Mutational analysis of a nanobody against a DUF6894 domain-containing protein

The starting design is a 126-residue nanobody (VHH) modelled against a helix and a neighbouring strand of a DUF6894 domain-containing protein from Sphingomonadales. All structures and binding changes described here are computed predictions, not laboratory measurements.

Target sequence: MPHFHFHVSNGTGETRDEEGVDLPDLDAAHARALSGIRSILREELGRGVLDFGGMIRITDPQGRLVREVPFDSAVEVRRSGRPR

Starting design: QVQLVESGGGLVQPGGSLRLSCAASGFPPGEFRYVDLGWFRQAPGQGLEAVAAISGLSGSTYYADSVKGRFTISRDNSKNTLYLQMNSLRAEDTAVYYCAALDDDDEGSPILRLYWGQGTLVTVSS

Predicted starting complex, target first:
């Protein structure tokens, strides 16, 4: 199975994924990145932070960028009655 | 469709108390208990500041240092309502207070939904 690394970048810098994980394909890696973003954002809300400016960078074992997954692609914002 | 409606804002003197409510509607039955909730505020000319948060599953709470010991966040899952008890109010607490809900889409797509209310104004003035 292909090996992917999931590096997190946000306003405080980059957190590197040194170990990585084997996944069947890039679609599986993308879905895992979205799940990781969900967990990060829920944890951050628990610390009083809502920051959607980050991303997960998916790389191969040689560090080549395969896909960027922005945090705001994992969130749908709804505003009650408010004009845009 | 989910809606959040804040109430309980108003004009109060320093040292006074207010209780804010955030009534949620449109969540599937039983879903509200799993939703992470928070209060945020925005003073004139300033950015959005987190005030307090409460986890859906664990009930764990967060408070900004500026409000610890004065404000209490709570929820009533049977009424789909979030509360903020504000005591010992100060002029710097003057802001529009917003309720926020972060709901995890637990099937298929891992998309979070972030809901905001329209806000309730709190003015602390002599």
């Amino acid at each position: 199975m292909p090996h992917f690394h999931f590096h997190v970048s946000n306003g405080t810098g980059e957190t590197r994924d040194e170990e990585g994980v084997d996944l069947p394909d890039l679609d599986a890696a993308h879905a895992r990145a979205l799940s990781g973003i969900r967990s990060i954002l829920r944890e951050e809300l628990g610390r009083g932070v809502l920051d959607f400016g980050g991303m997960i960078r998916i790389t191969d074992p040689q560090g080549r960028l395969v896909r960027e997954v922005p945090f705001d692609s994992a969130v749908e914002v709804r505003r009650s009655g408010r004009p845009r | 469709q989910v809606q959040l409606v804040e109430s309980g804002g108003g004009l109060v003197q320093p040292g006074g108390s207010l209780r804010l409510s955030c009534a949620a509607s449109g969540f599937p039955p039983g879903e509200f208990r799993y939703v992470d909730l928070g209060w945020f505020r925005q003073a004139p000319g300033q950015g959005l500041e987190a005030v307090a948060a409460i986890s859906g599953l664990s009930g764990s709470t967060y408070y900004a240092d500026s409000v610890k010991g004065r404000f209490t966040i709570s929820r009533d899952n049977s009424k789909n309502t979030l509360y903020l008890q504000m005591n010992s109010l100060r002029a710097e607490d003057t802001a529009v207070y917003y309720c926020a809900a972060l709901d995890d889409d637990d099937e298929g797509s891992p998309i979070l939904r972030l809901y905001w209310g329209q806000g309730t104004l709190v003015t602390v003035s002599s």

Numbering is sequential along each chain, and residues belong to the binder unless marked as the target's. In CDR3 and just beyond it, L112, L114 and W116 pair backbone to backbone with target A74, E76, R78 and S80, while their side chains cover target L41, L50, F52 and V77. D36 in CDR1 forms a salt bridge with target R42, and D104 in CDR3 does so with target R38 and R42. Framework F40 and A50, with Y62 in CDR2, meet the end of the helix and the loop after it.

Trial 1. The predicted effect of R113N on binding, judged against the starting design as first incumbent, is a reduction. In CDR3, R113 forms a salt bridge with target E76 but lies near the like charge of target R78. Asparagine gives up both and hydrogen-bonds to target R78. The contacts alone do not show why this trade is unfavourable.

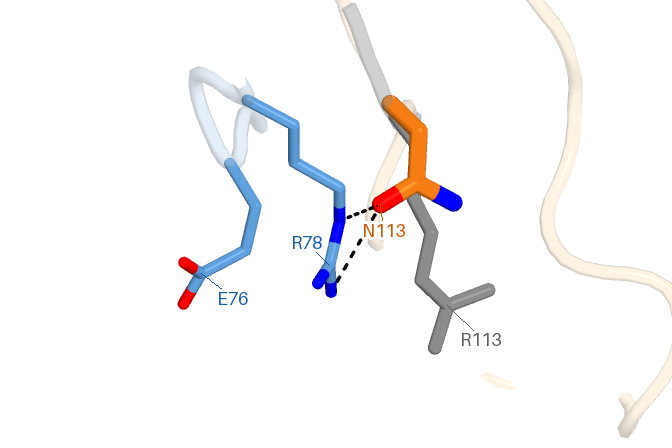
R113N is shown beside target E76 and R78, with the old side chain gray, the new one orange and target residues blue. Here and below, any dashes link polar atoms that lie close in one sampled model; a bond that most other predictions lack is treated as absent in the text.

Trial 2. The R113Y variant shows poorer predicted binding than the incumbent. Tyrosine lies against target E76 and R78, replacing the charge interactions with packing. The ring apparently does not make up for what arginine provides here, and R113 stays.

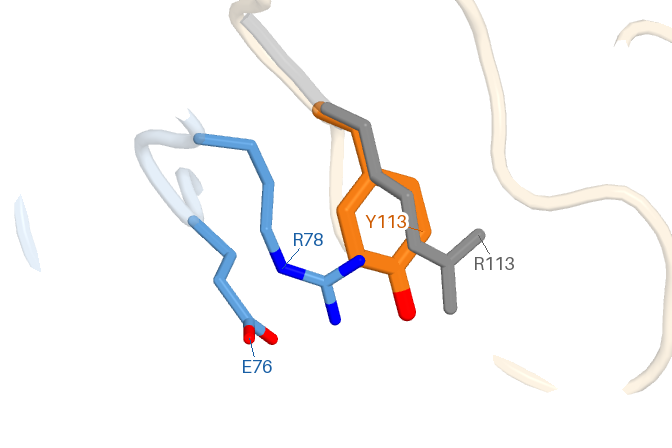
R113Y is shown with target E76 and R78.

Trial 3. Upon L112N, the complex is predicted to form far less readily than with the incumbent. This CDR3 leucine rests against target R38, L41 and R42 while its backbone pairs with target A74 and E76, so it spans helix and strand. The variant cannot be placed reliably on the target. A short, polar amide is probably a poor substitute against a leucine and the nonpolar stems of two arginines.

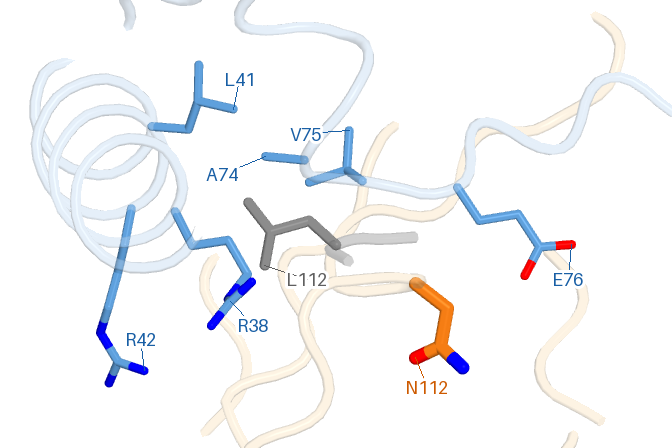
L112N is shown with target R38, L41, R42, A74, V75 and E76.

Trial 4. The variant carrying Y62E and Y115W, modelled with the target, is seemingly a much weaker binder than the incumbent. Y62 normally covers target R47 and G48, and Y115 in CDR3 lies against target R78. No dependable arrangement emerges for the new complex. Either the lost ring at position 62 or the larger one at 115 could be responsible.

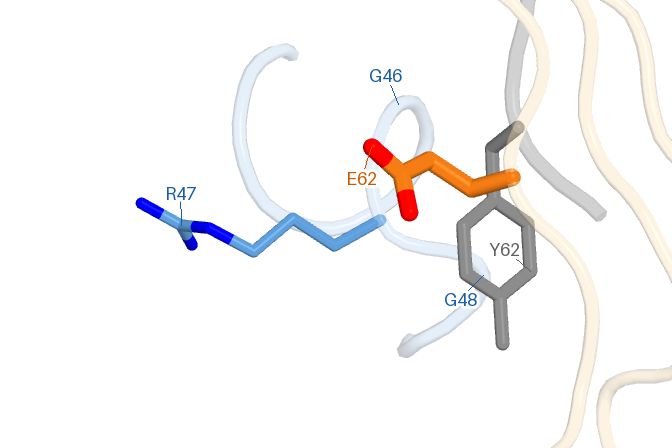
Y62E is shown with target G46, R47 and G48.

Trial 5. With Y62R and L114Y, the binder is predicted to be much looser than the incumbent, and its position on the target is uncertain. Arginine at 62 would bring a positive charge near target R47. Tyrosine at 114 would put a bulky, hydroxyl-bearing ring where leucine fits among target L50, F52 and V77. Both are plausible costs, but the trial does not separate them.

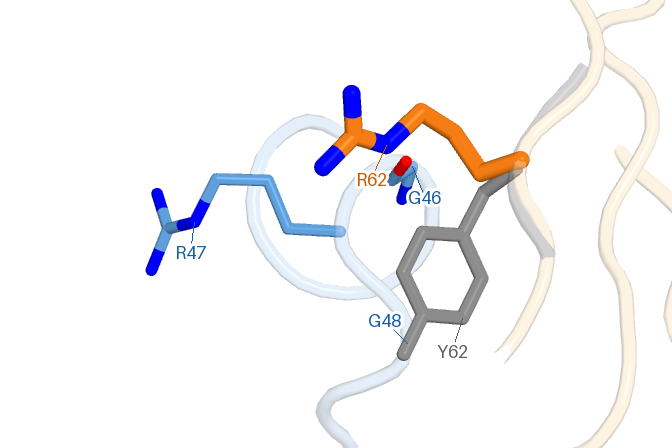
Y62R, overlaid on the earlier design's pose, is shown with target G46, R47 and G48.

Trial 6. Versus the incumbent, L114H is predicted to bind far worse. Again no reliable complex results, and this time position 114 is the only change. Histidine is flatter and more polar than leucine, which suggests that the patch formed by target L50, F52 and V77 prefers an aliphatic partner.

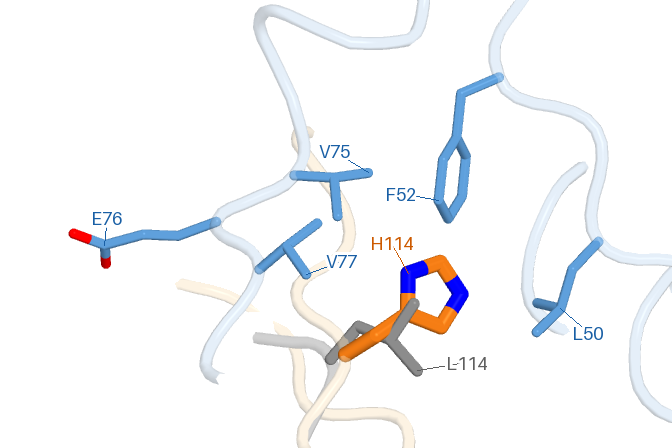
L114H, overlaid on the earlier design's pose, is shown with target L50, F52, V75, E76 and V77.

Trial 7. The computed effect of L102V with D104S, judged against the incumbent, is a large reduction in binding. In CDR3, L102 contacts target R42 and L45, and D104 pairs with target R38 and R42. The variant's own contacts cannot be assigned with confidence. Valine's shorter reach and serine's lack of charge may each loosen the hold on the helix.

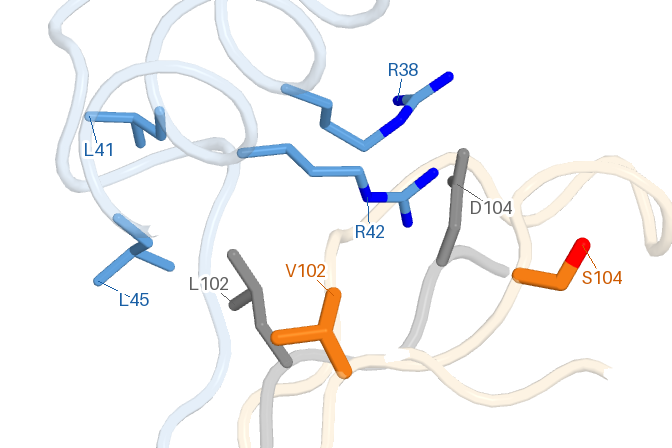
L102V and D104S are shown with target R38, L41, R42 and L45.

Trial 8. The variant with P110E and R113Y shows essentially unchanged predicted binding, so the starting design remains the incumbent. In CDR3, E110 keeps proline's contact with target L34 and adds a backbone hydrogen bond to target R38, while L102 gains one to target R42. Y113 sits as in trial 2. Because R113Y alone is unfavourable, P110E appears to offset it, perhaps by freeing the loop from proline's constraint.

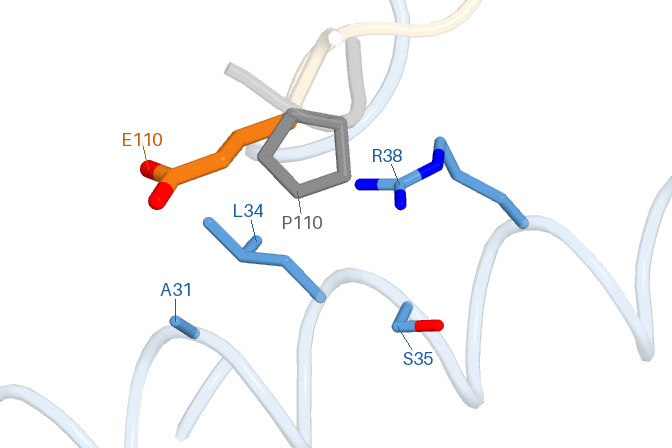
P110E is shown with target A31, L34, S35 and R38.

Trial 9. Upon S55M and P110G, the complex is predicted to form more readily, and this variant becomes the incumbent. S55 in CDR2 has no lasting contact, whereas methionine reaches target L45 and G46, and A53 now meets target L45 too. G110 gives up the contact with target L34 and makes a backbone hydrogen bond to target R38, and L102 again bonds to target R42. Added nonpolar cover and a more pliable loop may both contribute.

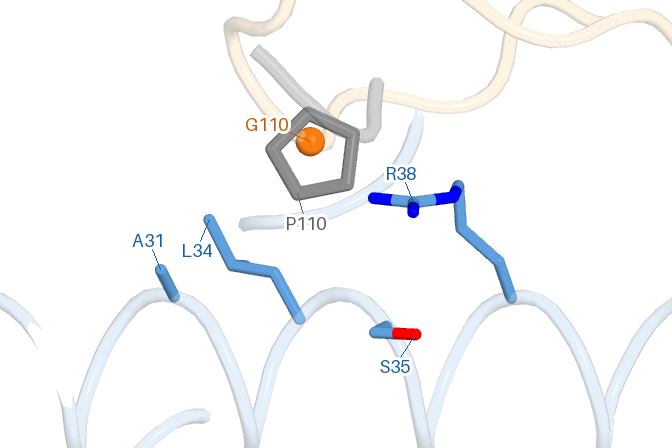
P110G is shown with target A31, L34, S35 and R38.

Trial 10. The variant carrying L102F and S109D is modelled as a much weaker binder than the incumbent. F102 keeps target L45 and reaches target L50, but loses both its packing and its backbone hydrogen bond with target R42. L114 loses target L50, although framework L4 gains a backbone hydrogen bond to target S80. CDR3 position 109 only grazes target L34 before and after. Crowding by the ring is a plausible cause, but the added charge cannot be excluded.

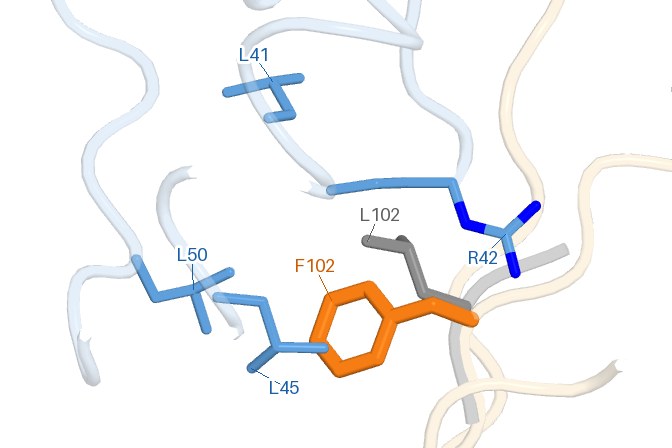
L102F is shown with target L41, R42, L45 and L50.

Trial 11. With E31R and V35A in CDR1, the binder is predicted to be tighter than the incumbent, and both mutations are carried forward. Position 31 makes no persistent contact in either form, and A35 only brushes target R42. Elsewhere, L4 gains a backbone hydrogen bond to target S80. The local contacts do not explain the gain, which may be indirect.

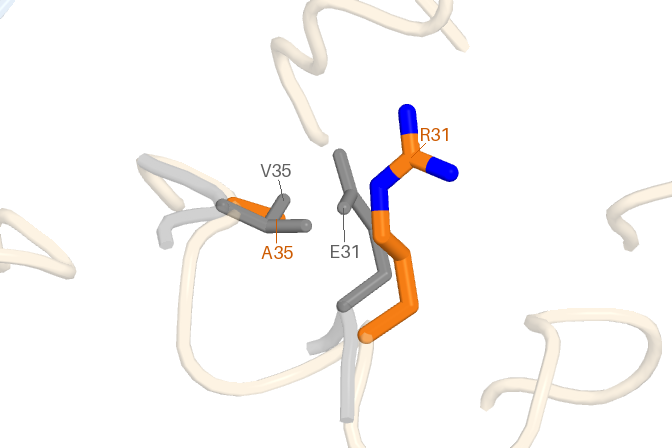
V35A and E31R are shown, with no target residue near enough to be drawn.

Trial 12. Versus the incumbent, D104G with G108E is expected to bind worse. Glycine removes the salt bridge from position 104 to target R38, while CDR3 position 108 remains without a stable contact. The D103 salt bridge and L102 hydrogen bond to target R42 also disappear, as does the L4 bond to target S80. New framework contacts with target S80 and P83 do not compensate, suggesting that the acidic stretch of CDR3 matters more.

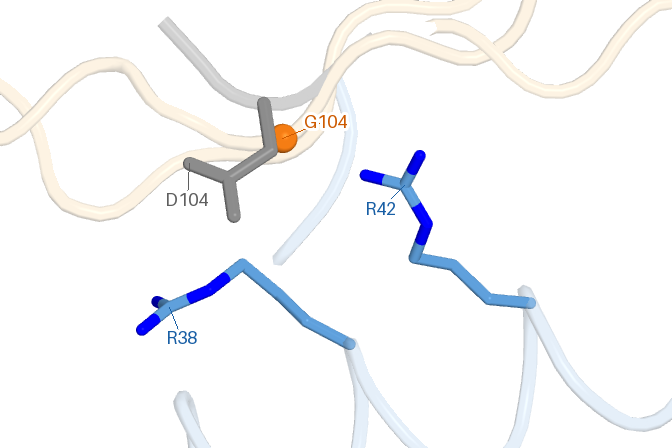
D104G is shown with target R38 and R42.

Trial 13. The predicted effect of D103E with L114M, judged against the incumbent, is a reduction in binding. E103 keeps its charge but loses the salt bridge to target R42, possibly because the longer side chain misplaces the carboxylate. M114 retains leucine's contacts, L112 gains target V75, and W116 loses a backbone hydrogen bond to target S80. Neither mutation can be blamed alone.

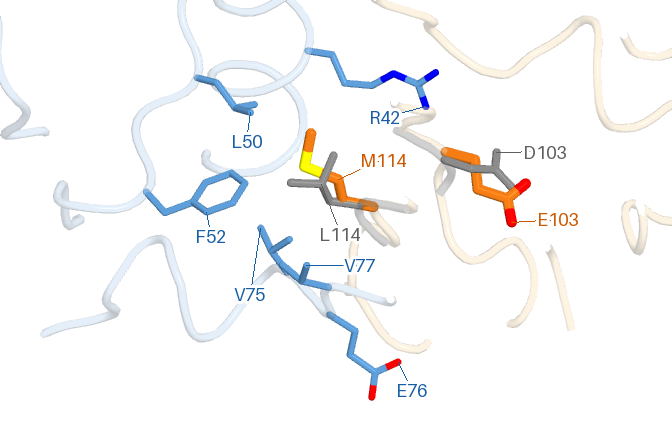
L114M and D103E are shown with target R42, L50, F52, V75, E76 and V77.

Trial 14. The R113I variant shows better predicted binding and becomes the incumbent. Isoleucine lies against target E76 and R78, removing both the salt bridge and the charge repulsion. The gain comes even though D104 loses its bridge to target R38 and I111 loses target E76. A β-branched, nonpolar side chain may suit this paired strand better than asparagine or the bulkier tyrosine, although those mutations belong to an earlier background.

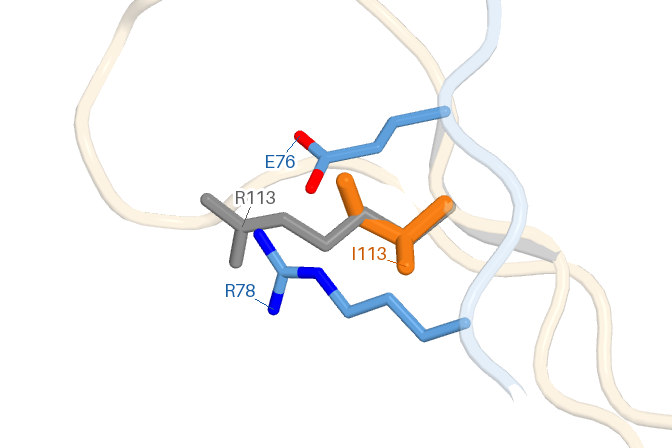
R113I is shown with target E76 and R78.

Trial 15. Upon D36E and I113G, the complex is predicted to form far less readily than with the incumbent. E36 keeps the salt bridge to target R42, but Y34 and L102 lose their backbone hydrogen bonds to that arginine. G113 leaves target R78 and scarcely meets target E76, while I111 gains target V75. A displaced arginine and a more flexible, less well packed strand are both possible causes.

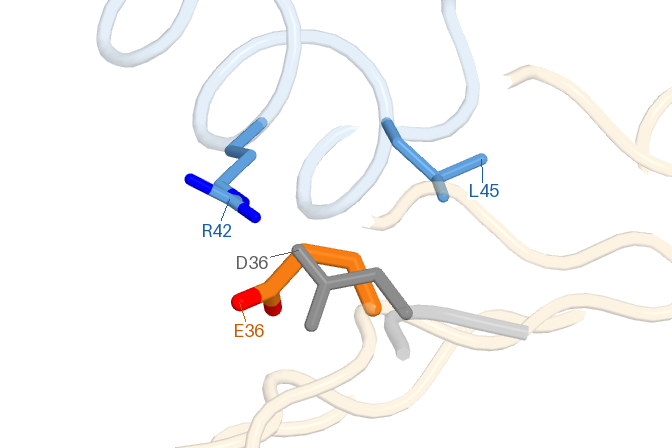
D36E is shown with target R42 and L45.

Trial 16. The D36S variant, modelled with the target, is seemingly a weaker binder than the incumbent. Serine loses the packing and salt bridge with target R42 and only skims target L45. The bonds from Y34, L102 and D103 to target R42 go as well, which suggests that D36 holds the arginine in place for its other partners.

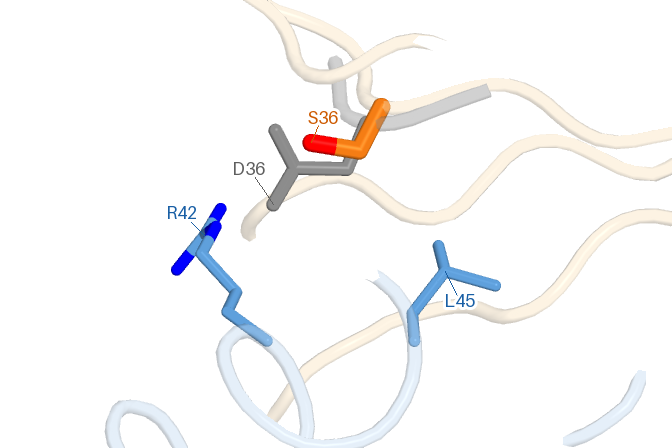
D36S is shown with target R42 and L45.

Trial 17. With G110V, the binder is predicted to be looser than the incumbent. Valine keeps the backbone hydrogen bond to target R38 and adds contact with target L34, so the contacts do not account for the loss. The loop may prefer a backbone shape that valine adopts less easily.

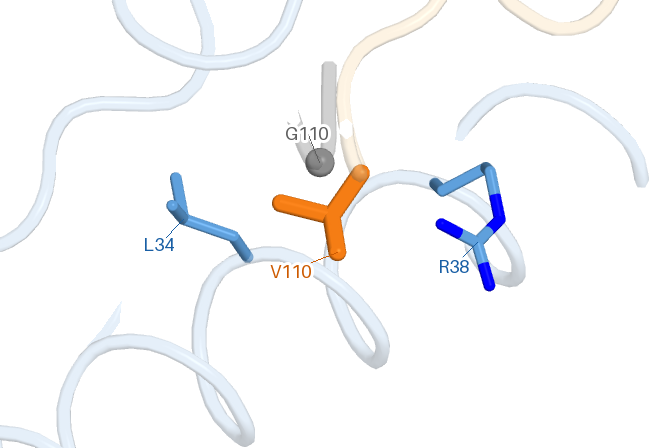
G110V is shown with target L34 and R38.

The best design overall is that of trial 14, which carries E31R, V35A, S55M, P110G and R113I. It is predicted to bind far better than the starting design, and its interface is modelled with confidence.

Final design: QVQLVESGGGLVQPGGSLRLSCAASGFPPGRFRYADLGWFRQAPGQGLEAVAAIMGLSGSTYYADSVKGRFTISRDNSKNTLYLQMNSLRAEDTAVYYCAALDDDDEGSGILILYWGQGTLVTVSS

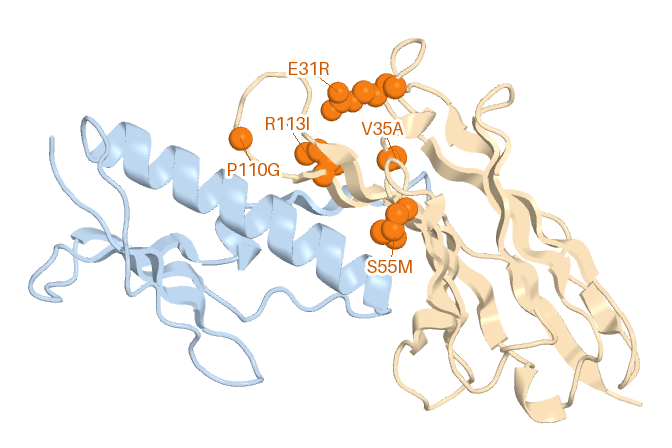
The final complex is shown with the target pale blue, the binder pale orange and the side chains that differ from the start as orange spheres.

Against this target, the predictions favour a binder that pairs its backbone with target A74 to S80 through positions 112, 114 and 116. They favour leucine at 112 and 114, facing the surface between helix and strand, and isoleucine at 113, across target E76 and R78. On the helix, they favour short acidic side chains at 36, 103 and 104 around target R42, with leucine at 102 alongside. Methionine at 55, covering target L45, and a flexible glycine at 110 are favoured together. So are R31 and A35, despite making almost no contact.

The clearest changes to avoid are polar side chains at 112 or 114, loss of the acid at 36, and valine at 110. Resizing L102, lengthening or removing the other acids, placing glycine at 113 and replacing Y62 or Y115 also look unfavourable, though that evidence comes only from paired mutations.